# Replacements in a minibinder against a PEP-utilising enzyme mobile domain-containing protein

The target is a PEP-utilising enzyme mobile domain-containing protein from unclassified Cyanobacteriota, and the sequence shown may be just one domain of it.

Target sequence: MEGSILVMTQLGSTDGVEGPFILVVPYTDAGWAPLLARAKGLIAEVGGRLSHGAIIAREYGIPAVMDVTQATQRLHTGQWVRLDGQTGRVEVLDPPAP

Starting binder: SEVYVPFRKYRPPDDEKTRRLRAVAESEELLQELRNARASGNLTAKSIMSIVRRLAREQGIKDIEVPVFKEGKNFLVNLSVDGRPKARLNITVQ

This is the structural model for those sequences.
């Protein structure tokens, strides 16, 4: 699955964010659930298949890749990524020049 | 779980939807609409998304996704169809 990413290092306002996104976060908990309901995918730095984020992503039916070391430092808002929840891989795609 | 870096260059195919979306992104009509929105104090992620979707619809592309991310004084705008990016804008407010 491919999409544009939104990187958030802590739970906060999404003013200035419109349209579909893959969420990139350091971790998830119950507070993230409303934002995850808007996301088309999840990338998290911390968490295994039994983590809160992986469970919520499964319930929402969105692909998730957990335990991605330093994801919020290595990925930047607006990048295009390919996400594979089965293999646990995240590829950064170079966007076309205008 | 792996982050696959190095960075891969992606080039969308040169198809009709890509050409139409690129034409929208480079159009004088879009530029004028953005200037009008800025002048009225309504240059927001939502208004940008609405303008771009409408112009794309006028070009026959009704299933467009237009994620918009405000970053400081800039807006990052991706024009995508079927979950694939076709064009990108960087709108700077000065």
């Amino acid at each position: 699955m491919e999409g544009s990413i939104l990187v958030m290092t802590q739970l906060g306002s999404t003013d200035g964010v419109e349209g579909p996104f893959i969420l990139v976060v350091p971790y998830t908990d119950a507070g993230w659930a409303p934002l995850l309901a808007r996301a088309k995918g999840l990338i998290a730095e911390v968490g295994g298949r039994l983590s809160h984020g992986a469970i919520i992503a499964r319930e929402y039916g969105i692909p998730a890749v957990m335990d991605v070391t330093q994801a919020t430092q290595r990925l930047h808002t607006g990048q295009w990524v390919r996400l594979d929840g089965q293999t646990g891989r995240v590829e950064v795609l170079d966007p076309p020049a205008p | 779980s792996e982050v696959y870096v190095p960075f891969r260059k992606y080039r969308p195919p040169d198809d009709e939807k890509t050409r139409r979306l690129r034409a929208v992104a480079e159009s004088e009509e879009l530029l004028q609409e953005l200037r009008n929105a800025r002048a009225s104090g309504n240059l927001t992620a939502k208004s940008i998304m609405s303008i771009v979707r409408r112009l794309a619809r006028e070009q026959g592309i009704k299933d467009i996704e237009v994620p918009v991310f405000k970053e400081g004084k800039n807006f990052l705008v991706n024009l995508s169809v079927d979950g694939r990016p076709k064009a990108r804008l960087n709108i700077t407010v000065q």

All structures and changes in binding described here are computed predictions, and none has been measured.

## Trial 1: P67T

Binder P67, in strand 2, rests against target S4 and P20. What happens when it becomes threonine?

Result: P67T is predicted to improve binding greatly and is carried forward. T67 keeps the S4 contact and hydrogen-bonds to the backbone of target P20, while binder L76 gains contact with target G78. Threonine suits strands and, unlike proline, can donate hydrogen bonds, which probably explains the gain.

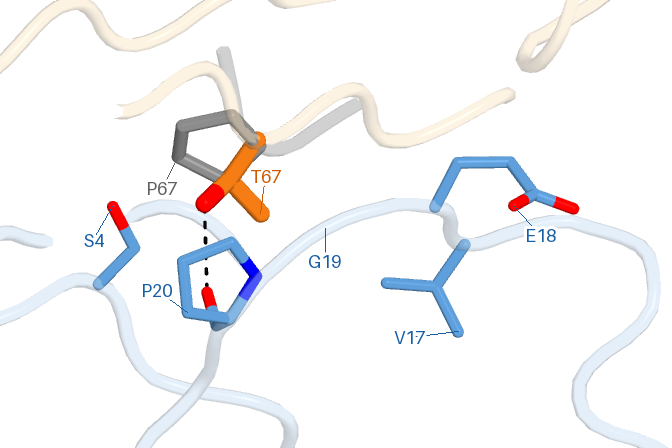
P67T beside target S4, E18 and P20, with the old side chain gray, the new one orange and target residues blue. Here and below, any dashes link polar atoms that lie close in one sampled model; the text goes by what most predictions agree on, which may be fewer bonds.

## Trial 2: E2A

Binder E2, in the N-terminal loop, forms backbone hydrogen bonds with target G88 and V90. Can alanine take its place?

Result: The variant ranks worse, so E2 stays. A2 makes no lasting contact with the target. Alanine offers the same backbone groups, so the glutamate may help indirectly, by positioning the loop.

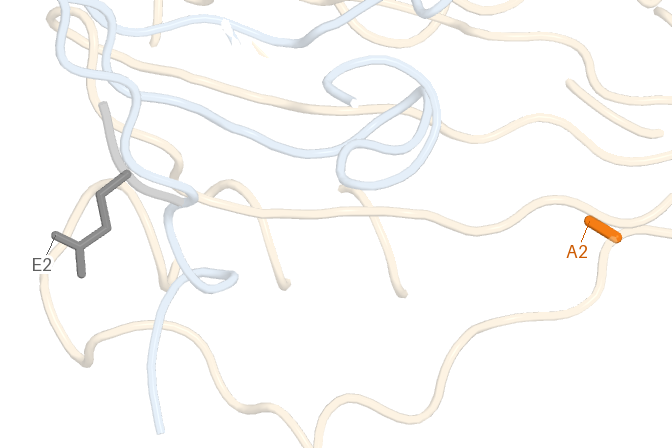
E2A, with the earlier binder superimposed on the variant and no target residue near enough to draw.

## Trial 3: F69A

The ring of binder F69, in strand 2, lies among target S4, I5, L6, V17, T77 and G78. What does trimming it to alanine do?

Result: Predicted binding is severely impaired, and F69 is kept. The variant cannot be placed reliably on the target. A methyl group probably leaves this largely nonpolar pocket unfilled, depriving the binder of an anchor.

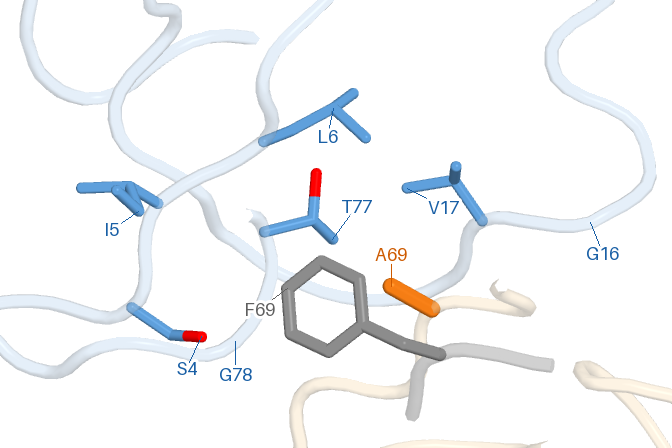
F69A among target S4, I5, L6, V17, T77 and G78.

## Trial 4: K70I

Binder K70, also in strand 2, touches target G16 and shares a backbone hydrogen bond with it. How does isoleucine fare here?

Result: K70I ranks far worse and is dropped. The modelled binder sits differently, with I70 against target R74 and L75 and bonded backbone to backbone with target V90. A branched, nonpolar side chain may fit poorly beside G16, or may favor this other patch.

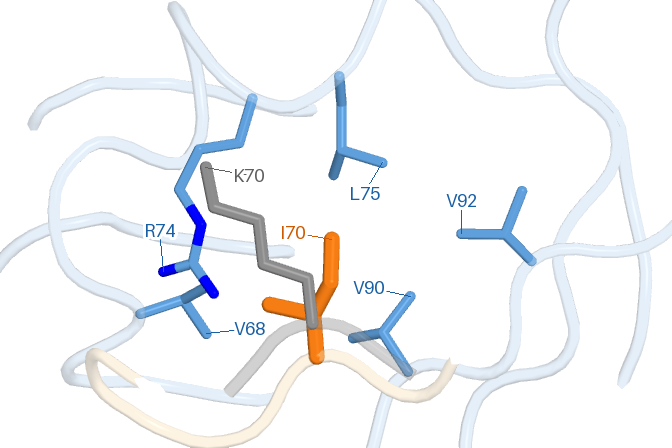
K70I near target R74, L75 and V90, with the earlier binder superimposed on the variant.

## Trial 5: T67R

In the best design so far, binder T67 touches target S4 and hydrogen-bonds to the backbone of target P20. What if it becomes arginine?

Result: The replacement is predicted to impair binding greatly, and T67 remains. No dependable binding arrangement emerges. Arginine is probably too long for a site that accommodates proline and threonine, and it may bring positive charge close to target K40.

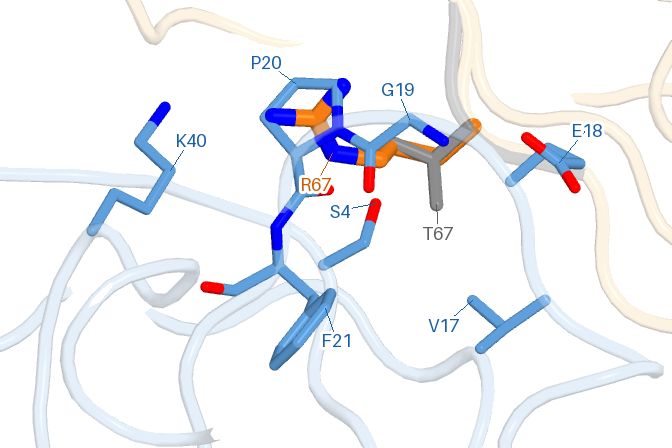
T67R near target S4, P20 and K40, with the variant superimposed on the earlier design.

## Trial 6: V68N

Binder V68, in strand 2, pairs its backbone with that of target E18. Does the side chain matter if it changes to asparagine?

Result: This design ranks far worse and is set aside. Its position on the target is uncertain. Valine favors strand structure much more than asparagine does, so it may be holding the backbone in shape for pairing.

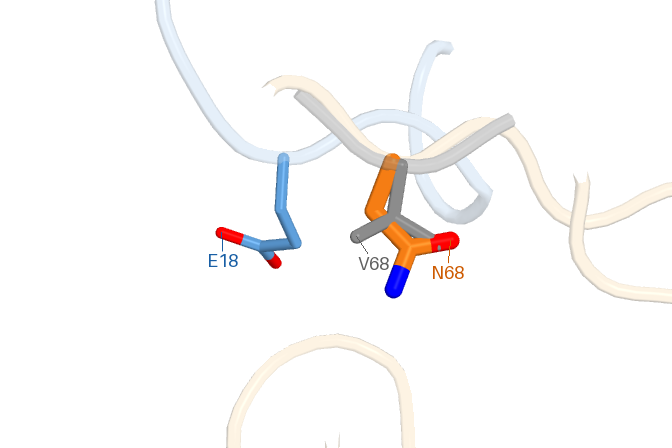
V68N beside target E18.

## Trial 7: S1H

Binder S1 hydrogen-bonds to the backbone of target M66 and touches target V68. What does histidine do at this end of the chain?

Result: S1H is predicted to impair binding, so serine stays. H1 lies against target V65 and G88, without the bond to M66. The new contacts apparently do not make up for what the small hydroxyl side chain provides.

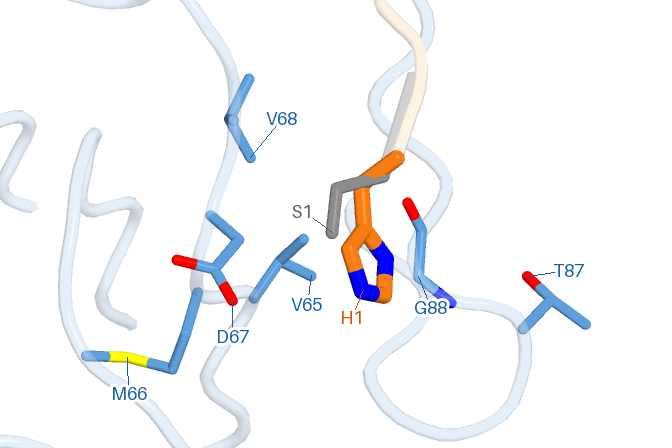
S1H near target V65, M66, V68 and G88.

## Trial 8: P6R

Binder P6, in strand 1, sits against target E91. How does the design respond to arginine here?

Result: It ranks better, and P6R joins P67T in the best design so far. R6 only grazes target P98 and forms no salt bridge with E91. Nearby, binder R8 gains contact with target P98, and binder Y10 with target P95. The benefit may be indirect, with the removal of proline letting this stretch settle along the target's C-terminal tail.

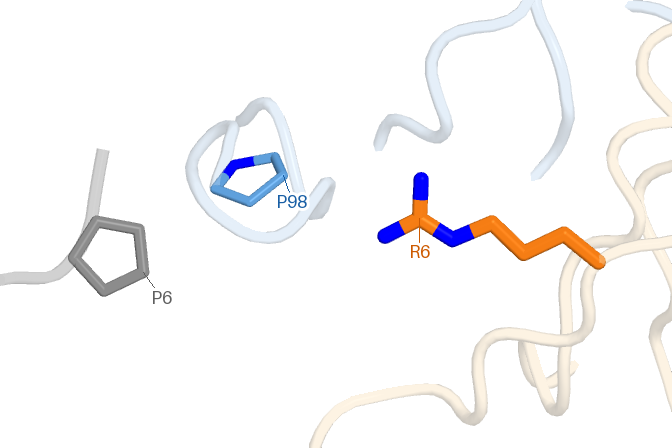
P6R near target P98, with the earlier binder superimposed on the variant.

## Trial 9: F69Y

Binder F69 occupies the pocket lined by target S4, I5, L6, V17, T77 and G78. What follows when tyrosine adds a hydroxyl to the ring?

Result: A large loss of binding is predicted, and phenylalanine stays. Y69 hydrogen-bonds to the backbone of target I5 but loses L6, and binder R8 loses target P98. The pocket seems to suit a purely nonpolar ring, and the new bond may not repay the cost of burying a hydroxyl.

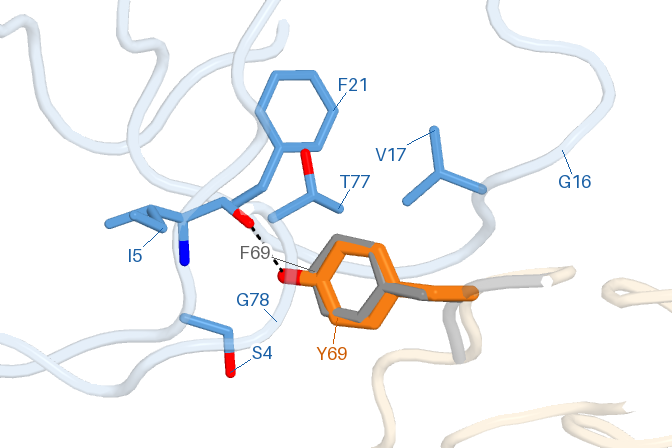
F69Y among target S4, I5, V17, T77 and G78.

## Trial 10: K46Y

Binder K46, in helix 3, lies against target E18. Can tyrosine do the same job?

Result: K46Y ranks far worse and is not kept. Y46 still touches E18, but binder A45 moves from target V17 to G16, R8 loses target P98, and Y10 loses its bond to the backbone of target L93. A flexible, positive side chain probably suits the acidic E18 better than a bulky, neutral ring.

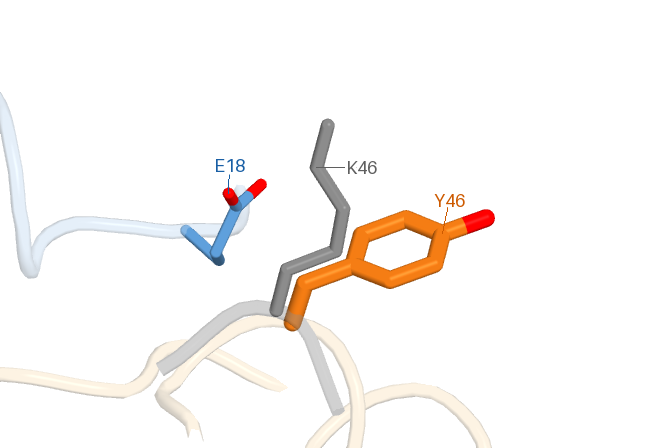
K46Y beside target E18.

## Trial 11: N78L

Binder N78, in strand 3, hydrogen-bonds to target S4 and the backbone of target G78, and rests against target W80. What happens with leucine, similar in size but nonpolar?

Result: Leucine is predicted to impair binding, so N78 is retained. L78 touches only S4, and binder T67 loses its own contact with that serine. Binder S80 gains contact with target W80, but this probably cannot offset the amide's lost hydrogen bonds.

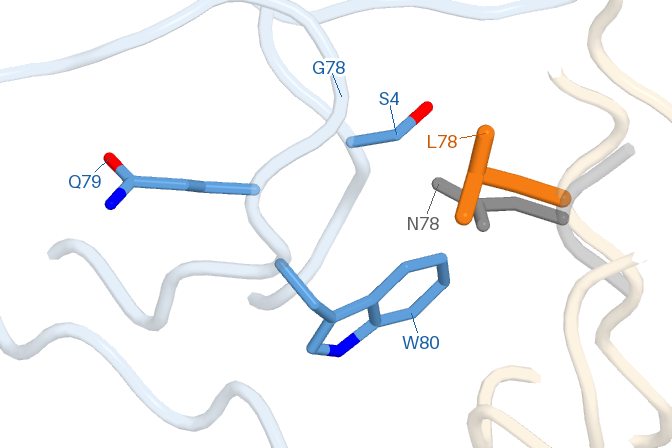
N78L near target S4, G78 and W80.

## Trial 12: M49F

Binder M49, in helix 3, leans on target E18. How does phenylalanine compare?

Result: M49F is predicted to improve binding and is carried forward with P67T/P6R. F49 covers target G19 as well as E18, while binder A45 trades contact with target E18 for G16. Glycine leaves the backbone exposed, which likely gives the flat ring a good surface to lie on.

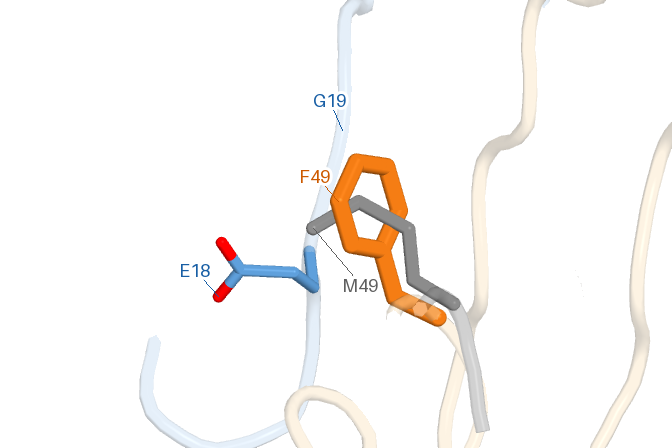
M49F beside target E18 and G19.

## Trial 13: F69L

In the best design so far, binder F69 still meets target S4, I5, L6, V17, T77 and G78. What does leucine, nonpolar but without a ring, do here?

Result: The design ranks worse, and F69 stays. L69 reaches L6, V17 and T77 but not S4, I5 or G78, and the salt bridge from binder E65 to target K40 disappears. Leucine costs less than alanine or tyrosine did, probably because it has suitable chemistry and fills part of the pocket.

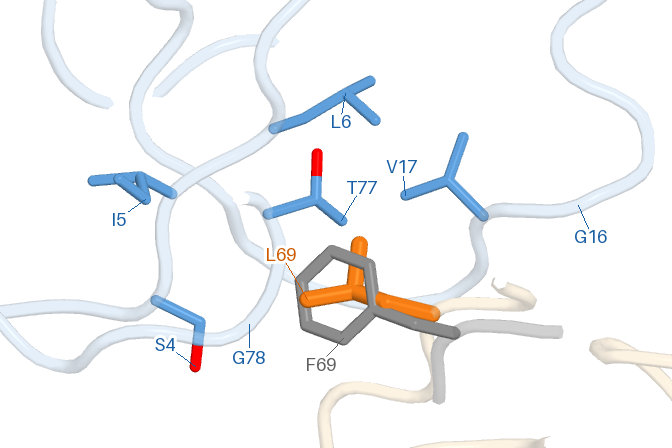
F69L among target S4, I5, L6, V17, T77 and G78.

## Trial 14: R88V

Binder R88, in strand 4, hydrogen-bonds to the backbone of target G78, touches target W80 and forms a salt bridge with target D94. What if it is shortened to valine?

Result: Predicted binding is about the same, and R88 is left in place. V88 touches target P96 instead. Binder K9 gains a backbone hydrogen bond with target A97, and binder S80 takes over from N78 against target W80. Either these changes compensate, or the arginine's contacts contribute little.

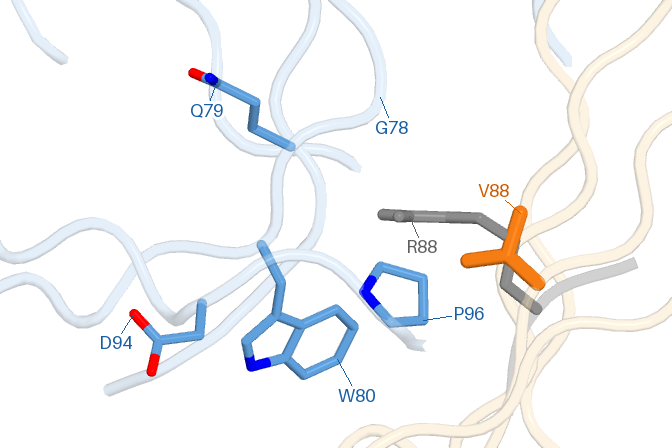
R88V near target G78, W80, D94 and P96.

## Trial 15: F69W

Binder F69 is surrounded by target S4, I5, L6, V17, T77 and G78. How does the larger ring system of tryptophan fare?

Result: F69W ranks far worse and is discarded. The binder shifts, and W69 keeps V17, T77 and G78 but loses S4, I5 and L6. Binder Y10 and R88 lose target W80, and binder R84 comes near the like-charged target R82. Tryptophan appears too large to seat fully in a pocket that phenylalanine matches in both size and polarity.

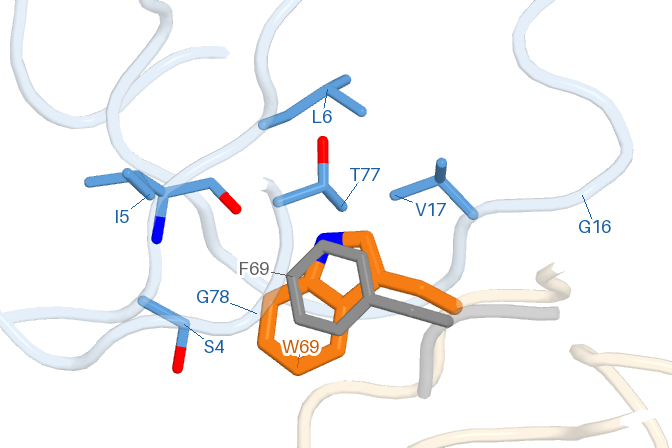
F69W among target S4, I5, L6, V17, T77 and G78.

## Trial 16: K46R

Binder K46 touches target E18 from helix 3. What does arginine, which keeps the positive charge, change?

Result: The two designs rank about equally, so lysine stays. R46 keeps the contact and adds a salt bridge with E18, without a clear predicted gain. Together with the tyrosine result, this suggests that the position suits a long, positive side chain, with either one serving.

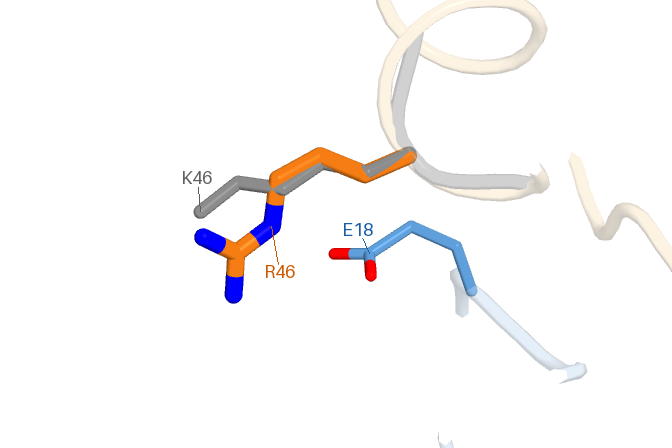
K46R beside target E18.

## The final design: P6R/M49F/P67T

The best design overall carries P6R/M49F/P67T. It ranks far better than the starting binder, and its interface is modelled with confidence.

Final binder: SEVYVRFRKYRPPDDEKTRRLRAVAESEELLQELRNARASGNLTAKSIFSIVRRLAREQGIKDIEVTVFKEGKNFLVNLSVDGRPKARLNITVQ

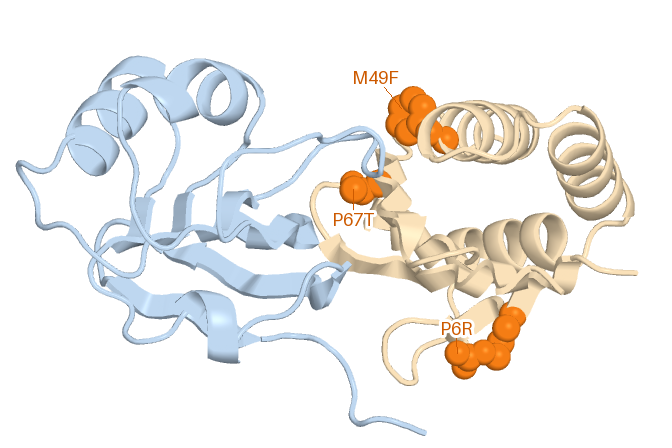
The final complex, with the target pale blue, the binder pale orange and the side chains that differ from the start as orange spheres.

## What this target wants from a binder

The predictions favor an interface centered on binder strand 2, running along target G16 to P20. Position 69 needs phenylalanine for the pocket around target I5, L6, V17 and T77, since smaller, larger and more polar replacements all rank worse. Position 67 favors a compact threonine that bonds to the backbone of target P20. Valine at 68 and lysine at 70 appear to support backbone pairing with target E18 and G16.

Around this strand, the predictions favor phenylalanine at binder position 49 over target E18 and G19, lysine or arginine at 46 beside target E18, and asparagine at 78 for hydrogen bonds to target S4 and G78. Arginine is preferred to proline at 6, probably through its effect on neighboring residues, while position 88 accepts arginine or valine. Binder S1 and E2 rank better than the replacements tried, although neither shows a steady contact in the final model.

The predictions argue against arginine at 67, asparagine at 68, isoleucine at 70, tyrosine at 46 and leucine at 78. They also caution against judging a replacement by one new bond, since the hydrogen bond of Y69 comes with a large predicted loss and the salt bridge of R46 with no clear change.